# Editing a minibinder against UPF0310 protein D9V29_05630

The target was UPF0310 protein D9V29_05630, from Microbacteriaceae.

Target sequence: MAIRFWLAVASRDHVRSAVDQGIAQVNHGSRAGLDSMGESDGLVYYSPKTEYPDGEPLKHFTAIGRIASNELYQALSLDRRPWRRKVDWDLSAEPAPIRPLLGALDFTRNAPNWGYQLRGGLIELSRHDFEIVRDAMRRPSPDDRRYPEERHWL

Starting binder: NVTPAEFNDIYRDAKHSLSGFLEDLAKAIRENGGSLTPKQRRRFARQARRQQRRLRRLIAFARELLAQ

Modelled complex:
């Protein structure tokens, strides 16, 4: 099957936990969106806020990685039993604000109300958009380029 | 029964939620010269009450695990 790319919405604090655990969940732990994903699909988290419902505004892409396997499983959390996927997160990625990318991303550049697209908590991205977000989160230091690192593709 | 692996997953969720809240609160205090506005106080108070509830539930899970 062709590789697909996804954008999921979660708070920064949820994403920090997901990265620490090597997992993803979407839509408050629902199964449906995760069922659509396959091994090696690209996944990006976007965080409008640091925490729900009353956290601080953030509006950053906060994690990027690849679905690690076809396994879909249900976990225990404090408040619910969310469905999860294992993810190979890029641990070198840095959070990147969405605002500078609004003119370049397919899902935003001709959509003044682009935030409404995210109301369902999960959308499919074009490969173009995934790569723009990946590059934005993967910024080489100008001072450290004297000995280039090997690049590892997501 | 809660397994040790399940407890560790619950613990990590709770840890990151609490750390994020404390980080945001400390930042707000610094940016306001050592104090908070009334609106900020109300917002952080709601967040603190949620953290307290989550901590109580985490302790309950820990007690359950230790009673096995």
């Amino acid at each position: 099957m062709a590789i697909r790319f996804w954008l999921a919405v979660a708070s920064r604090d949820h994403v920090r936990s997901a990265v620490d655990q090597g997992i993803a969940q979407v839509n408050h732990g629902s199964r449906a969106g995760l069922d659509s994903m396959g091994e090696s699909d690209g996944l990006v988290y976007y965080s409008p806020k640091t925490e729900y419902p009353d956290g601080e505004p953030l509006k950053h892409f906060t994690a990027i990685g690849r679905i690690a396997s076809n396994e879909l499983y249900q976990a225990l959390s404090l408040d619910r039993r969310p469905w999860r996927r294992k993810v190979d997160w890029d641990l070198s990625a840095e959070p990147a604000p969405i605002r500078p990318l609004l003119g370049a991303l397919d899902f935003t550049r001709n959509a003044p109300n682009w935030g409404y697209q995210l109301r369902g908590g999960l959308i499919e991205l074009s490969r173009h958009d995934f790569e723009i977000v990946r590059d934005a989160m993967r910024r080489p230091s100008p001072d450290d380029r004297r000995y280039p690192e090997e690049r590892h593709w997501l | 029964n809660v397994t040790p692996a399940e407890f560790n997953d619950i613990y990590r969720d709770a840890k990151h939620s609490l750390s994020g809240f404390l980080e945001d609160l400390a930042k707000a205090i610094r940016e306001n010269g050592g104090s908070l506005t009334p609106k900020q106080r109300r917002r952080f108070a709601r967040q603190a009450r949620r953290q307290q509830r989550r901590l109580r539930r985490l302790i309950a899970f820990a007690r359950e695990l230790l009673a096995q």

Nothing here was measured; every structure and outcome is a computed prediction.

## Design 1: F61L

F61L was a probable impairment to binding, and a large one. The binder's Phe61, on helix 2, had rested against target Leu78, and with leucine there the complex could not be placed reliably. The smaller side chain may have covered that hydrophobic loop residue too poorly. The start remained the running best.

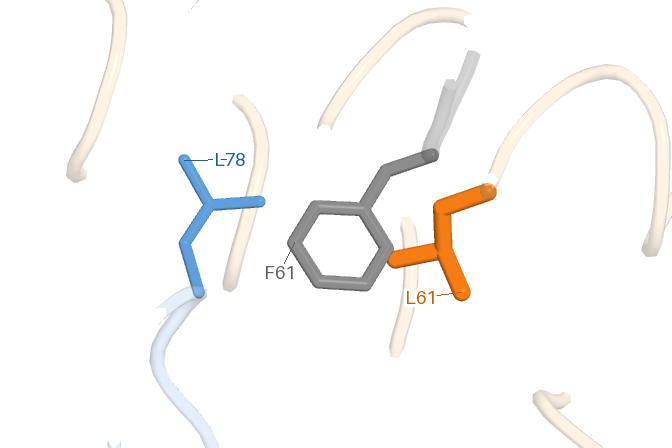
F61L beside target Leu78, with the old side chain gray, the new one orange and target residues blue. These views use one predicted model apiece and draw its polar contacts as dashes; only those that persist from model to model count as bonds in the text.

## Design 2: R54H

Upon R54H, the complex was predicted to form far more readily. The binder's Arg54 had paired with target Glu51 and leaned on Leu78; histidine kept only the Leu78 contact. Elsewhere, binder Asp13 gained hydrogen bonds to target Ser17 and Ser77, and binder Phe61 reached target Leu76. Perhaps the compact ring let both helices seat better, outweighing the lost salt bridge. This became the running best.

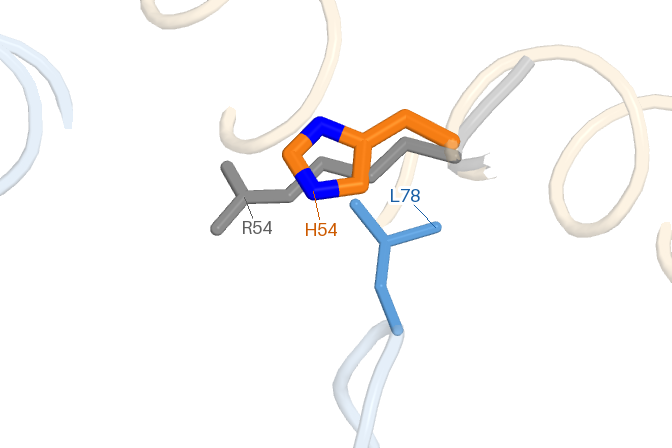
R54H beside target Leu78, with the old binder laid onto the new pose.

## Design 3: I10L and D24E

With I10L and D24E, predicted binding suffered badly, and neither was kept. The binder's Leu10 still met target Ser77 and Leu78 but lost isoleucine's contact with Leu76. Binder Glu24 kept the salt bridge to target Arg12, while giving up the hydrogen bond to Thr50 and the contact with Glu56. The backbone bond from binder Gly20 to target Arg12 also went. New links to target Arg81 and Asp54 apparently did not compensate, though either edit could have been responsible.

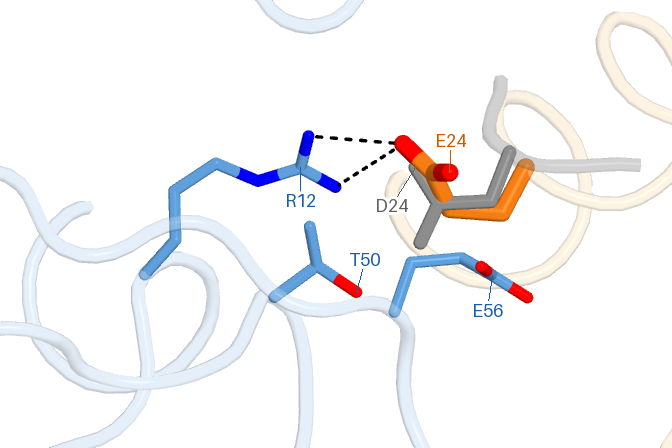
D24E with target Arg12, Thr50 and Glu56.

## Design 4: E6V

The model estimated that E6V diminished binding, so it was dropped. Both glutamate and valine at binder position 6 lay against target Leu76, leaving the loss unexplained by contacts. Valine's reluctance to sit in a helix is one possibility.

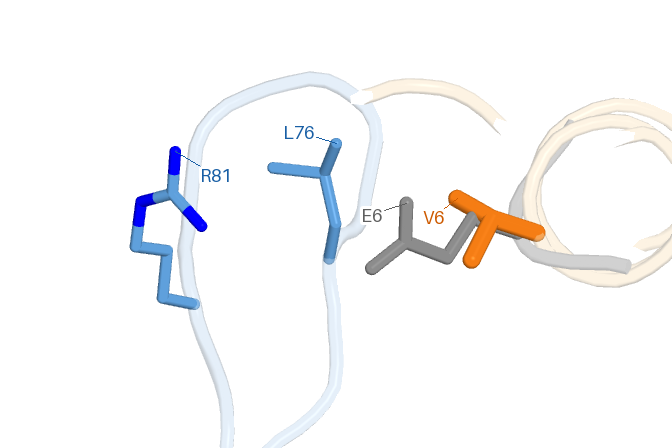
E6V with target Leu76 and Arg81.

## Design 5: R12K and K15N

For this binder, R12K with K15N was predicted to help binding. The binder's Lys12 did what arginine had done, forming a salt bridge with target Asp20, bonding to its backbone and lying against Gln21. Binder Lys15 had only grazed target Asp20, and Asn15 made no lasting contact. The contacts did not explain the gain or assign it to either edit. Both entered the running best.

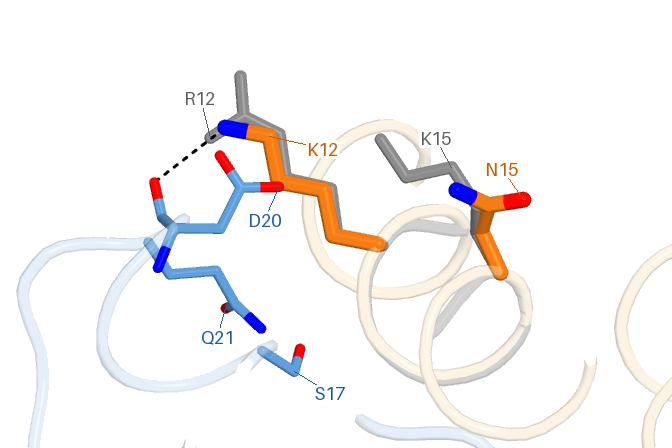
R12K and K15N with target Ser17, Asp20 and Gln21.

## Design 6: R46Y and R57V

The computed verdict on R46Y with R57V was that binding held about steady. The binder's Tyr46 merely brushed target Asp54, where arginine had made a salt bridge. Binder Val57 stayed against target Leu78 but lost the bond to its backbone and the salt bridge to Asp79. These charge pairs may have contributed little, as is common for exposed ones. The running best was unchanged.

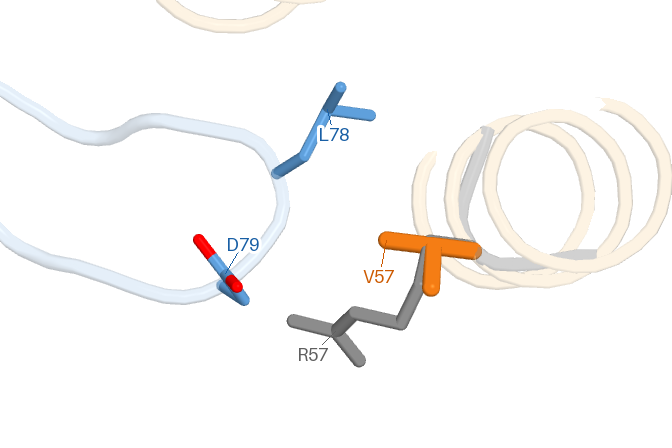
R57V with target Leu78 and Asp79.

## Design 7: D9E and E23R

D9E with E23R was a probable impairment, and a severe one. The binder's Glu9 added a hydrogen bond to target Tyr73 and a salt bridge to Arg84. However, binder Glu23 had paired with target Arg12 and Arg16, and Arg23 put a positive charge beside both. Binder Gly20 also lost its bond to target Arg12. Repulsion seemed the likelier cause, though it was not isolated. Neither edit was kept.

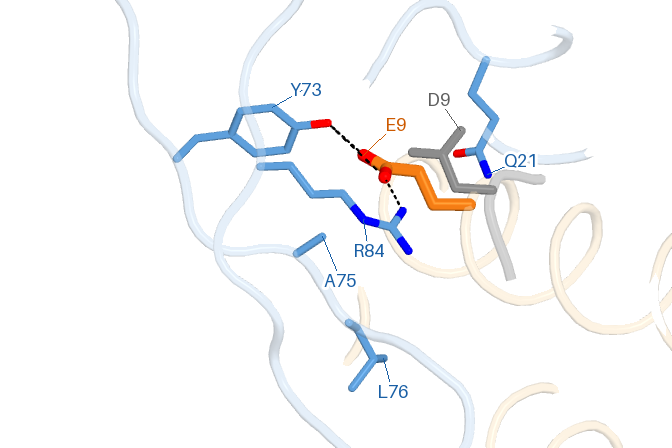
D9E with target Gln21, Tyr73, Ala75, Leu76 and Arg84.

## Design 8: K12Y and D24E

Upon K12Y and D24E, the modelled complex formed far less readily, and both were discarded. No dependable arrangement emerged. Tyrosine removed the charge that had paired with target Asp20, while glutamate lengthened a side chain fitted against target Arg12 and Thr50. Either could have unsettled the binder's first helix.

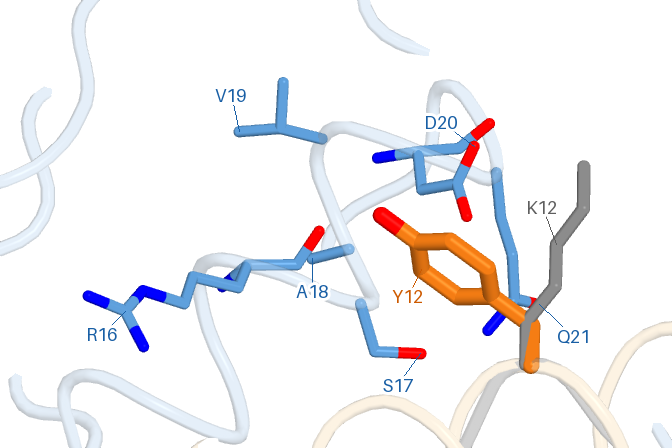
K12Y laid onto the earlier design's pose, with target residues Arg16 through Gln21.

## Design 9: H16K

As for H16K, predicted binding suffered greatly, and the running best stood. The binder's His16 had nestled against target Arg16, Ser17 and Asp20, hydrogen bonding to the last. With lysine, the binder's placement became uncertain. A flexible, fully charged side chain beside the target's Arg16 was plausibly a poor substitute for a compact, mostly neutral ring.

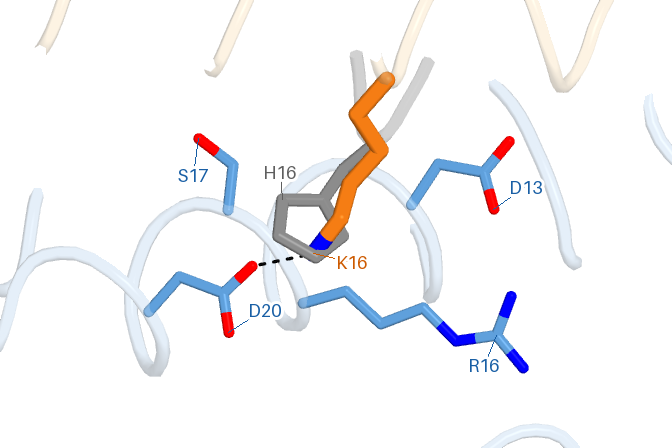
H16K with target Asp13, Arg16, Ser17 and Asp20.

## Design 10: D13E

The model estimated that D13E left binding about the same. The binder's Asp13 had hydrogen bonded to target Ser17, Gln21 and Ser77 and paired with Arg84. Glutamate instead lay along target Ser77 and Leu78, bonding to the Leu78 backbone. One set of contacts apparently made up for the other, and the edit was not carried forward.

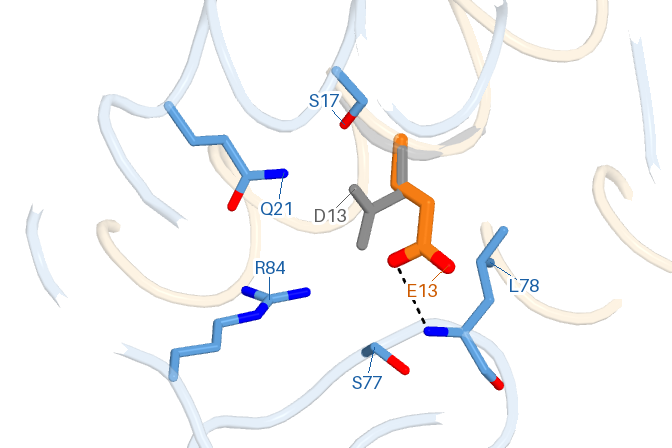
D13E with target Ser17, Gln21, Ser77, Leu78 and Arg84.

## Design 11: E23Q and F61L

In this binder, E23Q with F61L was predicted to hinder binding severely, and neither was retained. The model settled on no convincing complex. Glutamine removed the charge facing target Arg12 and Arg16, and leucine replaced the ring covering target Leu76 and Leu78. F61L alone had fared very poorly in the starting binder, so it might have sufficed here; the cost of E23Q remained unknown.

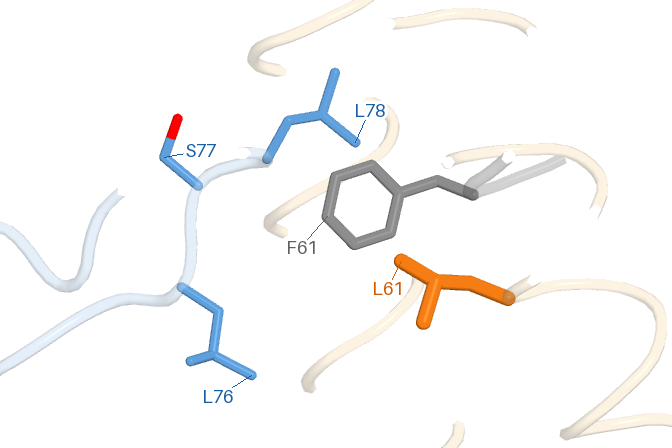
F61L with target Leu76, Ser77 and Leu78.

## Design 12: K12F and R43K

The computed verdict on K12F with R43K was much worsened binding, so both were dropped. There was no trustworthy interface to inspect. Phenylalanine could not reproduce the salt bridge from binder Lys12 to target Asp20, a plausible cause. But binder Arg43 had touched target Asp54 and paired with Glu56, and its replacement may also have mattered.

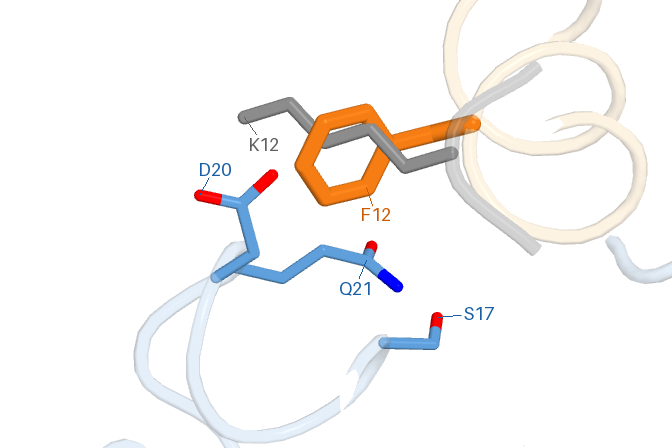
K12F with target Ser17, Asp20 and Gln21.

## Design 13: R43N and Q47R

R43N with Q47R was a probable improvement. The two binder positions roughly exchanged roles. Asn43 gave up the salt bridge to target Glu56 and took over Gln47's hydrogen bond to the target's Asp54 backbone. Binder Arg47 then paired with both target Glu51 and Glu56 while lying across Asp54 and Gly55. Moving the arginine one helical turn seemed to center it better on this acidic loop. The pair joined the running best.

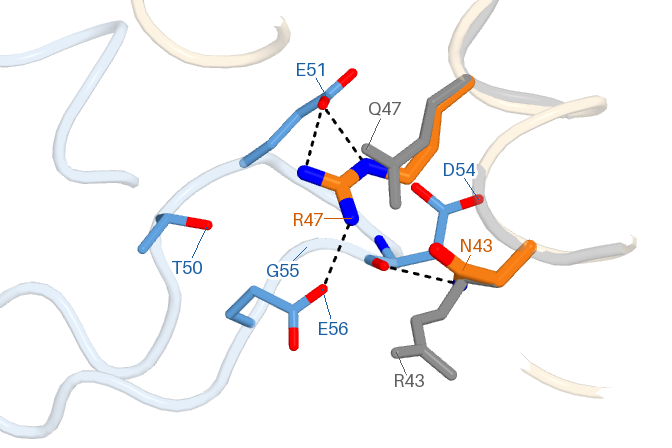
Q47R and R43N with target Thr50, Glu51, Asp54, Gly55 and Glu56, the old binder laid onto the new pose.

## Design 14: H16R

Upon H16R, the complex was predicted to form far less readily, and histidine stayed. The new arginine made a salt bridge with target Asp20, but binder Lys12 lost its own to that residue. The edit also brought positive charge close to the target's Arg16. Together with H16K, this suggested that a long cation did not suit the site, despite the nearby acid.

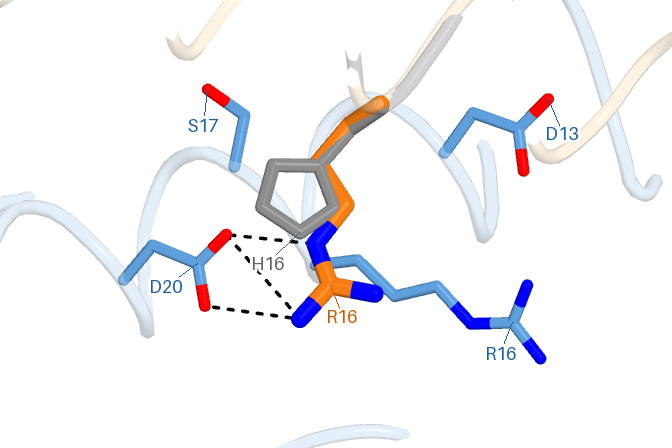
H16R with target Asp13, Arg16, Ser17 and Asp20.

## Design 15: G20D and F44R

With G20D and F44R, modelled binding suffered heavily, and neither was kept. The binder could not be positioned with confidence. Its Gly20 had come close enough to target Arg12 for a backbone hydrogen bond, so there may have been no room for a side chain, even an acidic one. Binder Phe44 had scarcely met target Glu56, but replacing it could have disturbed the binder's own fold.

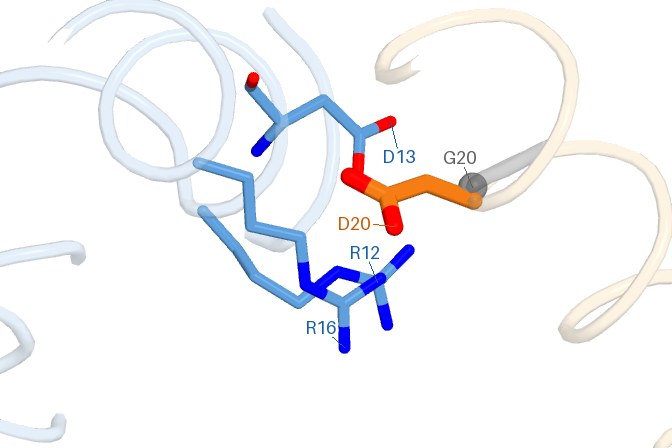
G20D laid onto the earlier design's pose, with target Arg12, Asp13 and Arg16.

## Design 16: K12Y and R50H

The model estimated that K12Y with R50H sharply diminished binding, leaving the running best in place. The binder's Tyr12 still lay against target Asp20 and Gln21, but without lysine's salt bridge or hydrogen bond. Binder His50 made no persistent contact, whereas Arg50 had bridged target Glu51 and Asp54. Each helix thus lost charge pairing, and their shares of the damage could not be separated.

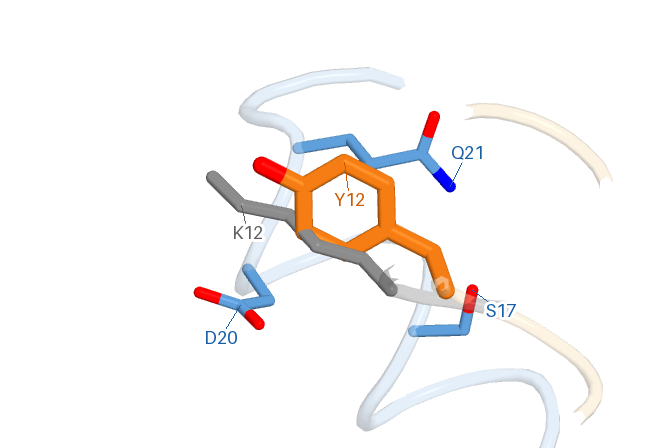
K12Y with target Ser17, Asp20 and Gln21.

## Design 17: D24S and R47M

For this binder, D24S with R47M was expected to hinder binding greatly, and both were set aside. The binder's Ser24 only skimmed target Arg12 and Thr50, which aspartate had held by a salt bridge and a hydrogen bond. Binder Met47 touched target Glu51 and Asp54 but could not replace arginine's salt bridges. Binder Gly20 and Asn43 lost their hydrogen bonds too, suggesting that this whole end of the interface had loosened.

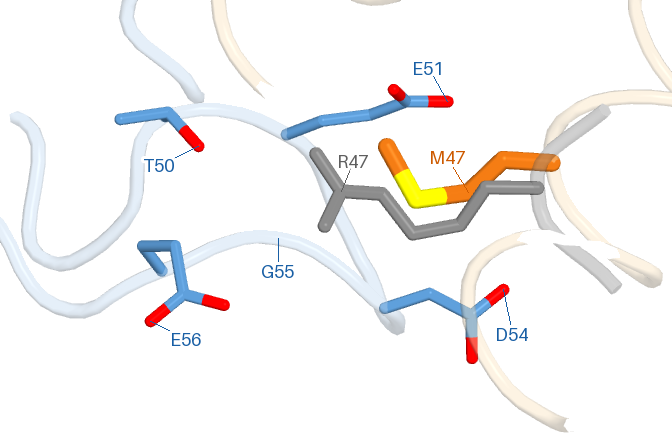
R47M with target Thr50, Glu51, Asp54, Gly55 and Glu56.

## The final design: R12K, K15N, R43N, Q47R and R54H

Design 13 was the overall best, and was predicted to bind far better than the start, with a confidently modelled interface.

Final binder: NVTPAEFNDIYKDANHSLSGFLEDLAKAIRENGGSLTPKQRRNFARRARRQQRHLRRLIAFARELLAQ

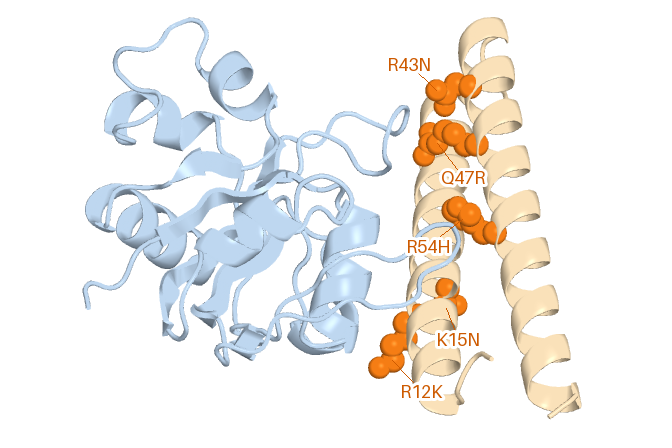
The whole final complex, with the target pale blue, the binder pale orange and side chains that differ from the start as orange spheres.

## What this target wants from a binder

On the binder's first helix, the predictions favored acids facing target Arg12 and Arg16, namely Glu23 and Asp24, with a small Gly20 nearby. They also favored His16 and a cation at position 12, both engaging target Asp20. Binder position 13 accepted either acid, and position 6 preferred glutamate to valine.

On the second helix, they favored Arg47 and Arg50 against the target's acidic loop of Glu51, Asp54 and Glu56, with binder Asn43 bonding to its backbone. The target's Leu76 and Leu78 were best served by binder Ile10, a compact His54 and an aromatic Phe61. The binder's arginines at 46 and 57 appeared replaceable.

The clearest things to avoid, each tested alone, were lysine or arginine at binder position 16, arginine at 54 and leucine at 61. The predictions also disfavored aromatics at 12, aspartate at 20, a longer acid at 24, and losing the charges at 23, 24, 47 or 50, although those inferences, like the preference for Ile10, rested on paired edits.